The target is the ribonuclease VapC from unclassified Candidatus Bathyarchaeota.

Target sequence: MNQQTMILDSNVLIKLIVNEPNSEKARRRIREVIEENFSLYTIDIALAESLNALWKHVKLHRDLQKREAESAAKDLKELYDSLNVITTRELLDEAVETALTWDITVYDSLYVAAAKKLRATLYTADQKLYNVSKKIVSSELLT

Starting nanobody (VHH), numbered sequentially along the chain: QVQLQESGGGLVQPGGSLRLSCAASGTFSNLNNMGWYRQAPGKERELVASIIVLLDPRYAESVEGRFTISRDNVKNTLYLQMNSLKPEDTAMYYCRDYQHGSWGQGTQVTVSS

Backbone model:
Amino acid sequence: MNQQTMILDSNVLIKLIVNEPNSEKARRRIREVIEENFSLYTIDIALAESLNALWKHVKLHRDLQKREAESAAKDLKELYDSLNVITTRELLDEAVETALTWDITVYDSLYVAAAKKLRATLYTADQKLYNVSKKIVSSELLT
Amino acid sequence: QVQLQESGGGLVQPGGSLRLSCAASGTFSNLNNMGWYRQAPGKERELVASIIVLLDPRYAESVEGRFTISRDNVKNTLYLQMNSLKPEDTAMYYCRDYQHGSWGQGTQVTVSS
């Protein structure tokens, strides 16, 4: 039996902990893949990226109050603890090569590198990342 | 490296109740994404209830309203409260840790007069 693996990027994580466009689709997809016995991963930097997205909701978008962001951060911790995590250090060589070869940021290349290493599908809500990653790894865009 | 141990099964009359427990242990155990499955003789294993982080619990249509899935993160234990039991609920019940792909050994539930 071949266990399928999916990598979640920070844009997907944030949609699971706050209400953004397509958050309901993300929740349905995550339930579906978990119940289909996918192994779910993210990378270590996704936690910090998602926390920064919460900060933006409070300070820039002004659509989230401080108390709501603190509650969402607790949800984020619980979500992150429910995922398998692969580290930047484990991905270093592949990520550097990918970033330089495909002219994407190291941050984005880490998600691609994780998908390559695990033979996984990258699940992202970022159209620009998807357009590059689909040329390299199996990729799914949240729309 | 997560070990799961089910308990709480047994013989019960129709209309009765049982509470199944699934104790999780091991190096990295948590109860964020868990499910209960059952398998009756000659049938395939089927989902009974699941609890997935940040989502509402999900139930098979055949048990909705009668069964309740819950967890206790302090005791590291998953529960299935089964009320109004029917002979059709007779099966081996297994808990599943989705994050690590682990199954327990199962606990038998028999609903019979």

All structures and binding effects here are model predictions, and experiments might show something different.

## Variant 1: S50G and Y98V

S50G in CDR2 with Y98V in CDR3 was predicted to bind far worse than the starting design, the initial baseline. S50 had hydrogen-bonded to target E35, and Y98 had rested against target I34. Glycine has no hydroxyl and valine has a shorter reach, so both contacts with this helix may have suffered, but the variant could not be placed reliably.

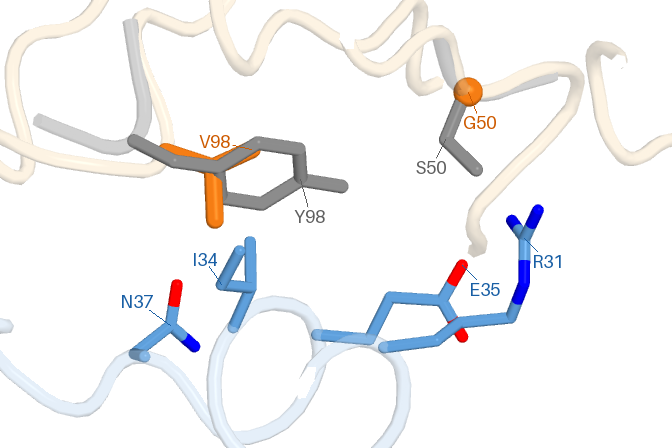
Y98V and S50G laid onto the earlier design's pose near target R31, I34, E35 and N37, with old side chains gray, new ones orange and target residues blue. These views use one predicted model apiece and draw its polar contacts as dashes; the description keeps to bonds found in a majority of the models.

## Variant 2: L54G and L55M

Predicted affinity fell sharply with L54G and L55M in CDR2. L54 had lain against target D75 and L79, and L55 against target R27 and R31. No dependable binding mode emerged. Glycine removes a hydrophobic side chain and loosens the loop, a plausible cost, though methionine may have contributed too.

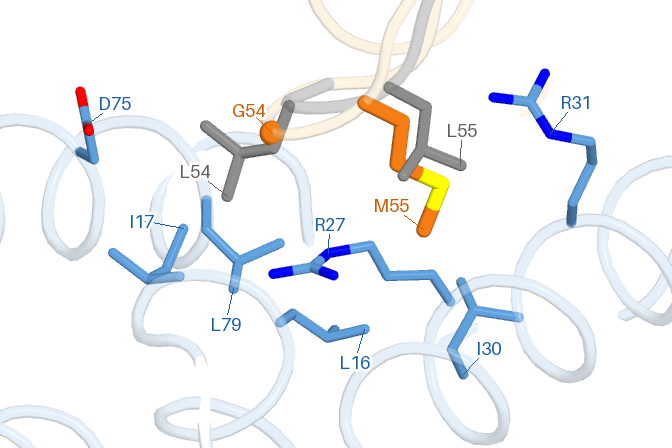
L55M and L54G with target R27, R31, D75 and L79.

## Variant 3: N32Y and V53Y

N32Y in CDR1 with V53Y in CDR2 was computed to be unfavorable. Y32 extended its position's contact from target S82 to E78 and D81. Y53 hydrogen-bonded to target E78 and still met L79, but left S82. Meanwhile, binder R71 lost its salt bridge to target E78, and binder I52 its contact with target R31. The two large rings may have displaced existing interactions to make their own.

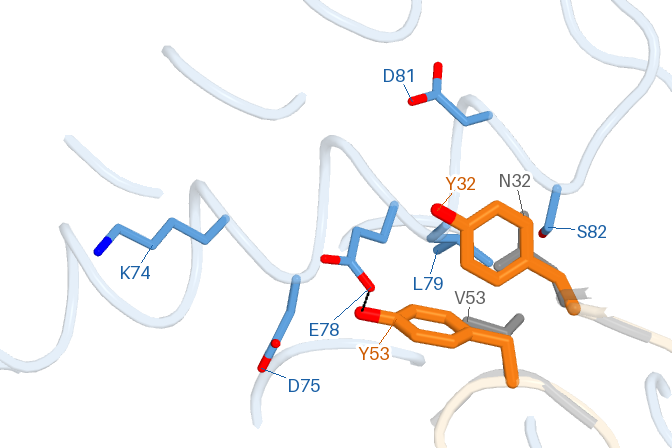
V53Y and N32Y with target E78, L79, D81 and S82.

## Variant 4: L54M and Q99E

L54M with Q99E in CDR3 was predicted to be severely damaging, and the complex had no well-defined arrangement. Q99 had hydrogen-bonded to the target backbone at D81, S82 and L83. Glutamate cannot donate such bonds and brings negative charge near target D81, which probably hurt. Methionine may also have fitted target D75 and L79 less well than leucine.

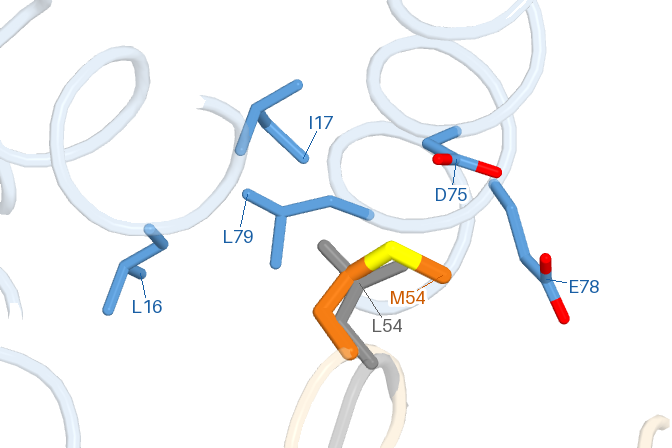
L54M with target D75, E78 and L79.

## Variant 5: I52V and L55P

The CDR2 pair I52V and L55P was predicted to bind much worse. I52 had covered target R31 and I34, while L55 had leaned on target R27 and R31. Shortening one side chain and constraining the backbone with proline could have disrupted this patch, although the resulting placement was too uncertain to tell.

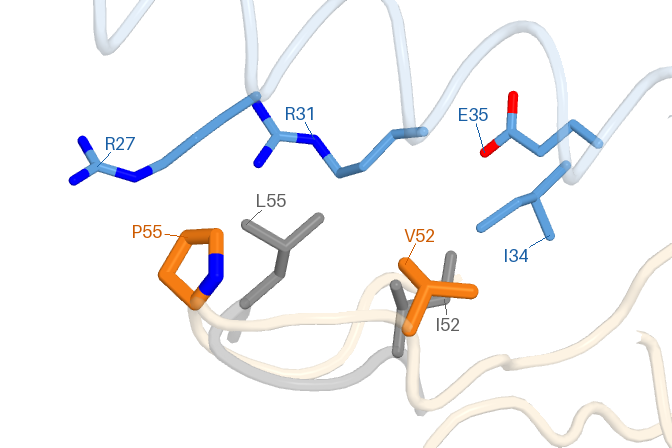
I52V and L55P with target R27, R31 and I34.

## Variant 6: N33F and Y98E

N33F in CDR1 with Y98E was predicted to be strongly deleterious, leaving no trustworthy model of the complex. N33 had only grazed target I34 and S82, but there may have been no room for a ring. Y98E replaced an aromatic partner of target I34 with a carboxylate, likely a poor match for that nonpolar residue and the neighboring E35.

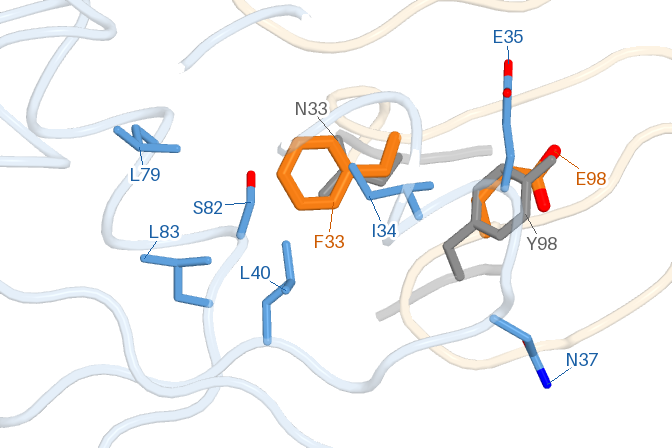
N33F and Y98E with target I34, E35, N37 and S82.

## Variant 7: R58S and Y98F

Predicted affinity rose with R58S in CDR2 and Y98F, and this variant became the baseline. S58 stayed against target R31 but gave up the arginine's salt bridge to E35. F98 kept the contact with target I34, while binder Q99 lost its bond to the backbone of target L83. These contacts do not explain the gain, though removing a positive charge beside target R31 may have helped.

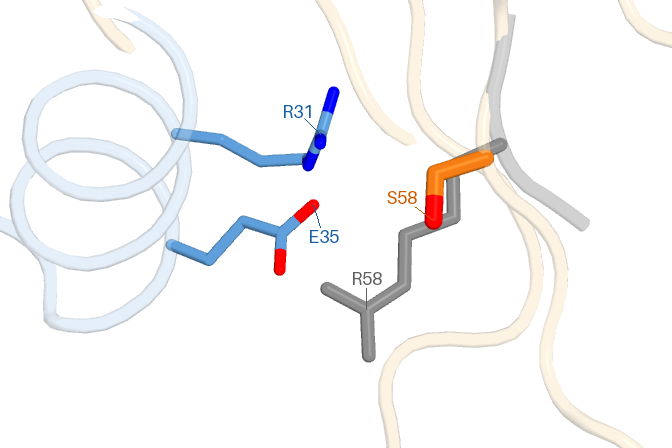
R58S with target R31 and E35.

## Variant 8: S58Y and R96L

S58Y with R96L in CDR3 was predicted to bind worse than the new baseline. Despite its size, Y58 only skimmed target R31 and E35. Leucine could not make the hydrogen bond that R96 had formed with target N37. Binder Q99 regained its bond to target L83, apparently too little to compensate.

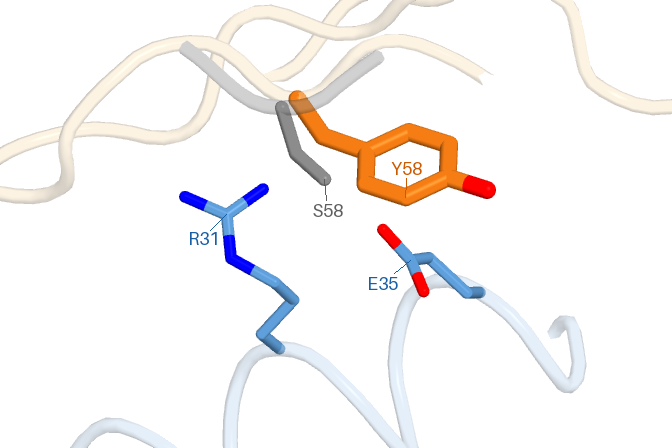
S58Y with target R31 and E35.

## Variant 9: I52E and D56L

I52E and D56L in CDR2 were computed to be highly unfavorable, and the binder's position became uncertain. D56 had made little contact with target R31 in the baseline, whereas I52 had sat against R31 and I34. Putting a charge on that partly nonpolar surface is the likelier problem, though the two effects were not separated.

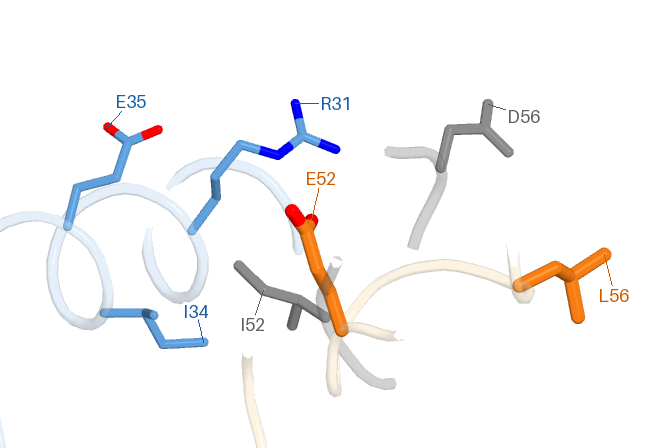
I52E and D56L with target R31, I34 and E35.

## Variant 10: R96K and G101Q

The CDR3 pair R96K and G101Q was predicted to be beneficial and was carried forward. K96 preserved the hydrogen bond to target N37. Where glycine had made no lasting contact, Q101 reached target Q3 and hydrogen-bonded to the backbone of N37 and F38. A long amide suits such a loop because it can both donate and accept hydrogen bonds.

Binder N32, Y37 and Q99 also gained hydrogen bonds, to target D81, N37 and L83 respectively, while binder V53 lost touch with target L79. The wider polar network probably accounts for the gain.

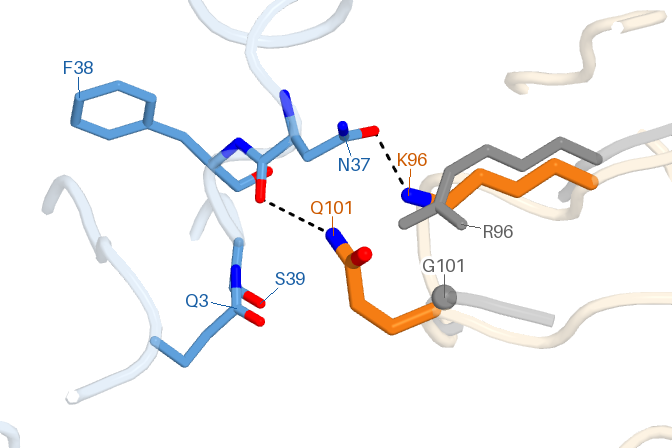
G101Q and R96K with target Q3, N37, F38 and S39.

## Variant 11: N32K and F98W

N32K with F98W was predicted to be advantageous, making this the baseline. K32 traded a hydrogen bond to the backbone of target D81 for a salt bridge with E78, and lay along D81 and S82. F98 had met only target I34, but W98 spread across I34, E35 and N37 and hydrogen-bonded to N37 and the I34 backbone. Binder Q101 added a bond to target S39, and binder Q99 lost one to target S82.

Both substitutions plausibly helped, since lysine complements an acidic stretch of helix and tryptophan combines a broad ring with a hydrogen-bond donor.

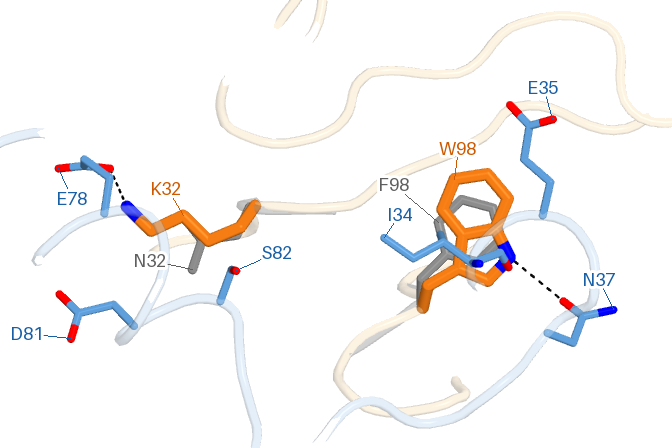
F98W and N32K with target I34, E35, N37, E78, D81 and S82.

## Variant 12: S50D and L54V

With S50D and L54V, predicted affinity fell steeply. S50 had hydrogen-bonded to both target R31 and E35. D50 formed a salt bridge with R31 but sat close to the like charge of E35. The shorter V54 kept target L79 and lost D75.

Binder V53 regained target L79, but binder L47, I52 and W98 lost interactions with target E35, R31 and the I34 backbone, respectively. Charge repulsion may have unsettled the contacts along this helix.

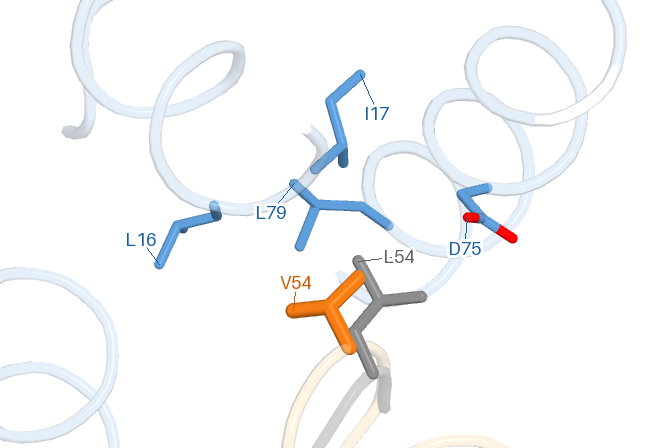
L54V with target D75 and L79.

## Variant 13: W98V and Q101N

W98V with Q101N was predicted to bind far worse. V98 retained contact with target I34 but none of the tryptophan's hydrogen bonds. N101, one methylene shorter than glutamine, just brushed target Q3 and no longer bonded to N37, F38 or S39. Binder S50 also lost its bonds to target R31 and E35. Both new side chains seem to have lacked the necessary reach.

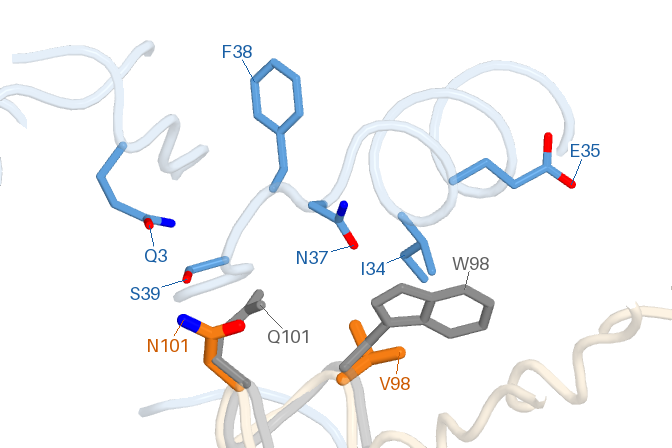
W98V and Q101N with target Q3, I34, N37, F38 and S39.

## Variant 14: L54I and L55S

L54I with L55S was predicted to be deleterious. I54 shifted from target D75 and L79 to L16, R27 and I30, and binder V53 picked up L79. S55 lost target R27 and hardly reached R31. The new hydrophobic contacts apparently did not replace what the two leucines had provided.

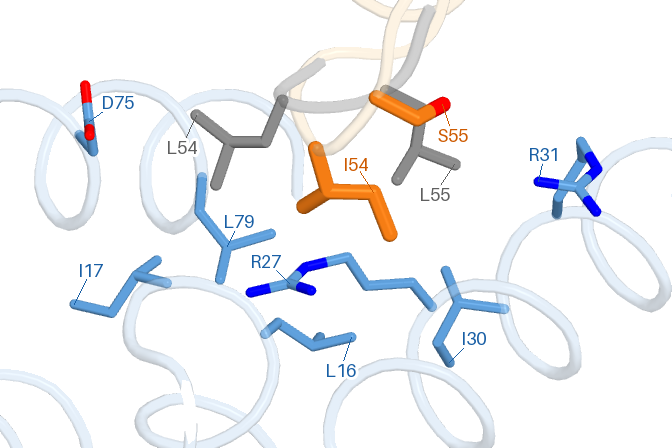
L54I and L55S with target L16, R27, I30, R31, D75 and L79.

## Variant 15: W98F and Q101G

Restoring two earlier residues through W98F and Q101G was computed to be very unfavorable. F98 met only target I34, and G101 made no sustained contact. Both positions thus lost their hydrogen bonds around target N37, supporting the inference that this network mattered.

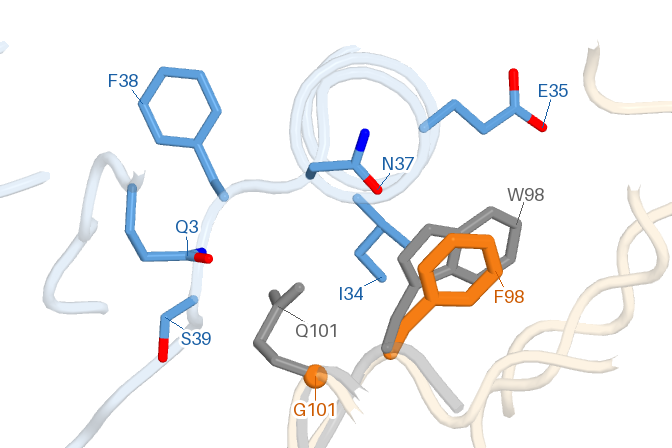
W98F and Q101G with target Q3, I34, N37, F38 and S39.

## Variant 16: Q99L and Q101N

Predicted affinity fell with Q99L and Q101N. L99 rested against target S82 and L83 but lacked the glutamine's hydrogen bonds to the D81 and L83 backbone, and the backbone bond to target N84 disappeared too. N101 again made only glancing contact with target Q3. Added packing, including binder N33 against target I34, seemingly could not offset the lost polar interactions.

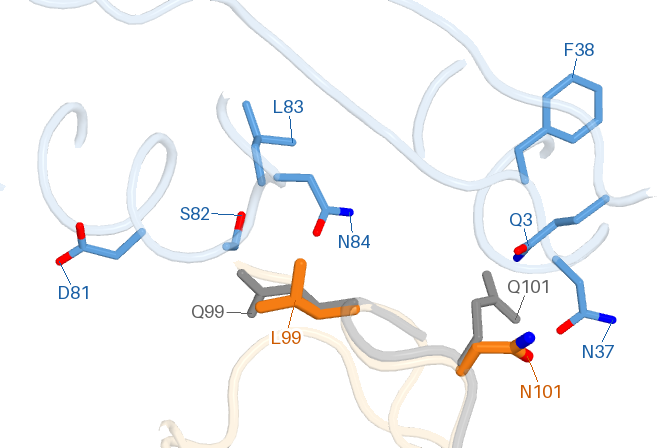
Q99L and Q101N with target Q3, N37, F38, D81, S82, L83 and N84.

## Variant 17: S58K and Q101G

S58K with Q101G was predicted to be damaging. Where S58 had only lightly touched target R31 and E35, K58 lay against R31 and formed a salt bridge with E35. Binder V53 also regained target L79. However, G101 gave up target Q3, N37, F38 and S39, which may have outweighed these gains. As with the original arginine, a salt bridge from position 58 did not mark the favored design.

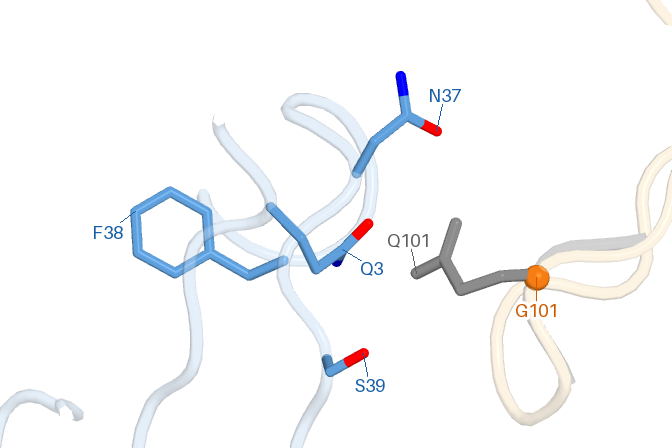
Q101G with target Q3, N37, F38 and S39.

## Variant 18: L54F and W98Y

L54F with W98Y was predicted to bind much worse. F54 kept target L79 but lost D75, and binder V53 lost target S82. Y98 met only target I34, its hydroxyl replacing neither of the tryptophan's hydrogen bonds. Aromatic character alone appears insufficient at position 98, although the bulkier residue at 54 may share the blame.

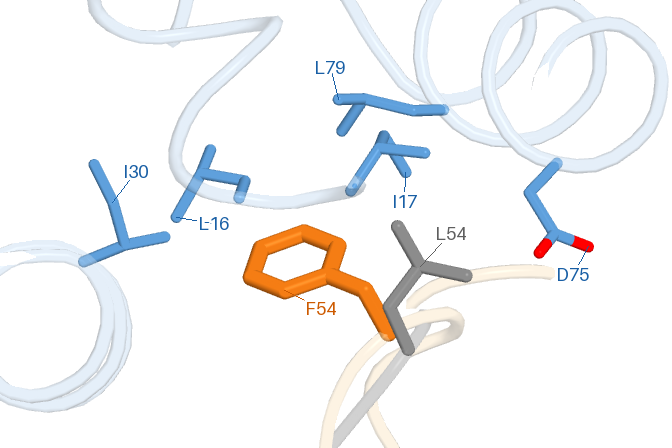
L54F with target L16, I17, D75 and L79.

## Final design

Variant 11 was the best overall, with a confidently modelled interface and much better predicted binding than the start. It carried N32K, R58S, R96K, Y98W and G101Q.

Final sequence: QVQLQESGGGLVQPGGSLRLSCAASGTFSNLKNMGWYRQAPGKERELVASIIVLLDPSYAESVEGRFTISRDNVKNTLYLQMNSLKPEDTAMYYCKDWQHQSWGQGTQVTVSS

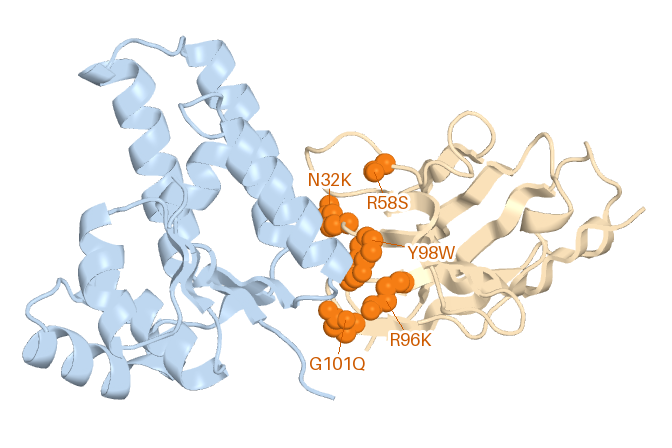
The whole final complex, with the target pale blue, the binder pale orange and the side chains that differ from the start as orange spheres.

## What this target wants from a binder

Every variant changed two residues, so individual preferences are inferences. Around target I34 to S39, the predictions favor long side chains that can hydrogen-bond: binder K96 at N37, W98 across I34, E35 and N37, and Q101 along the N37 to S39 backbone and side-chain surface. Along target E78 to N84, they favor binder K32 for its salt bridge and Q99 for its bonds to the backbone.

In CDR2, they favor the original aliphatic residues: I52 against target R31 and I34, V53 against E78 and S82, L54 against D75 and L79, and L55 against R27 and R31. Small, neutral serine suits binder positions 50 and 58, near the oppositely charged target R31 and E35.

The predictions disfavor acidic residues at binder positions 50, 52, 98 and 99, smaller side chains at 98 and 101, and every tested replacement of L54. A new salt bridge or hydrophobic contact generally did not improve predicted binding when the established hydrogen bonds around target N37 or the CDR2 packing were lost.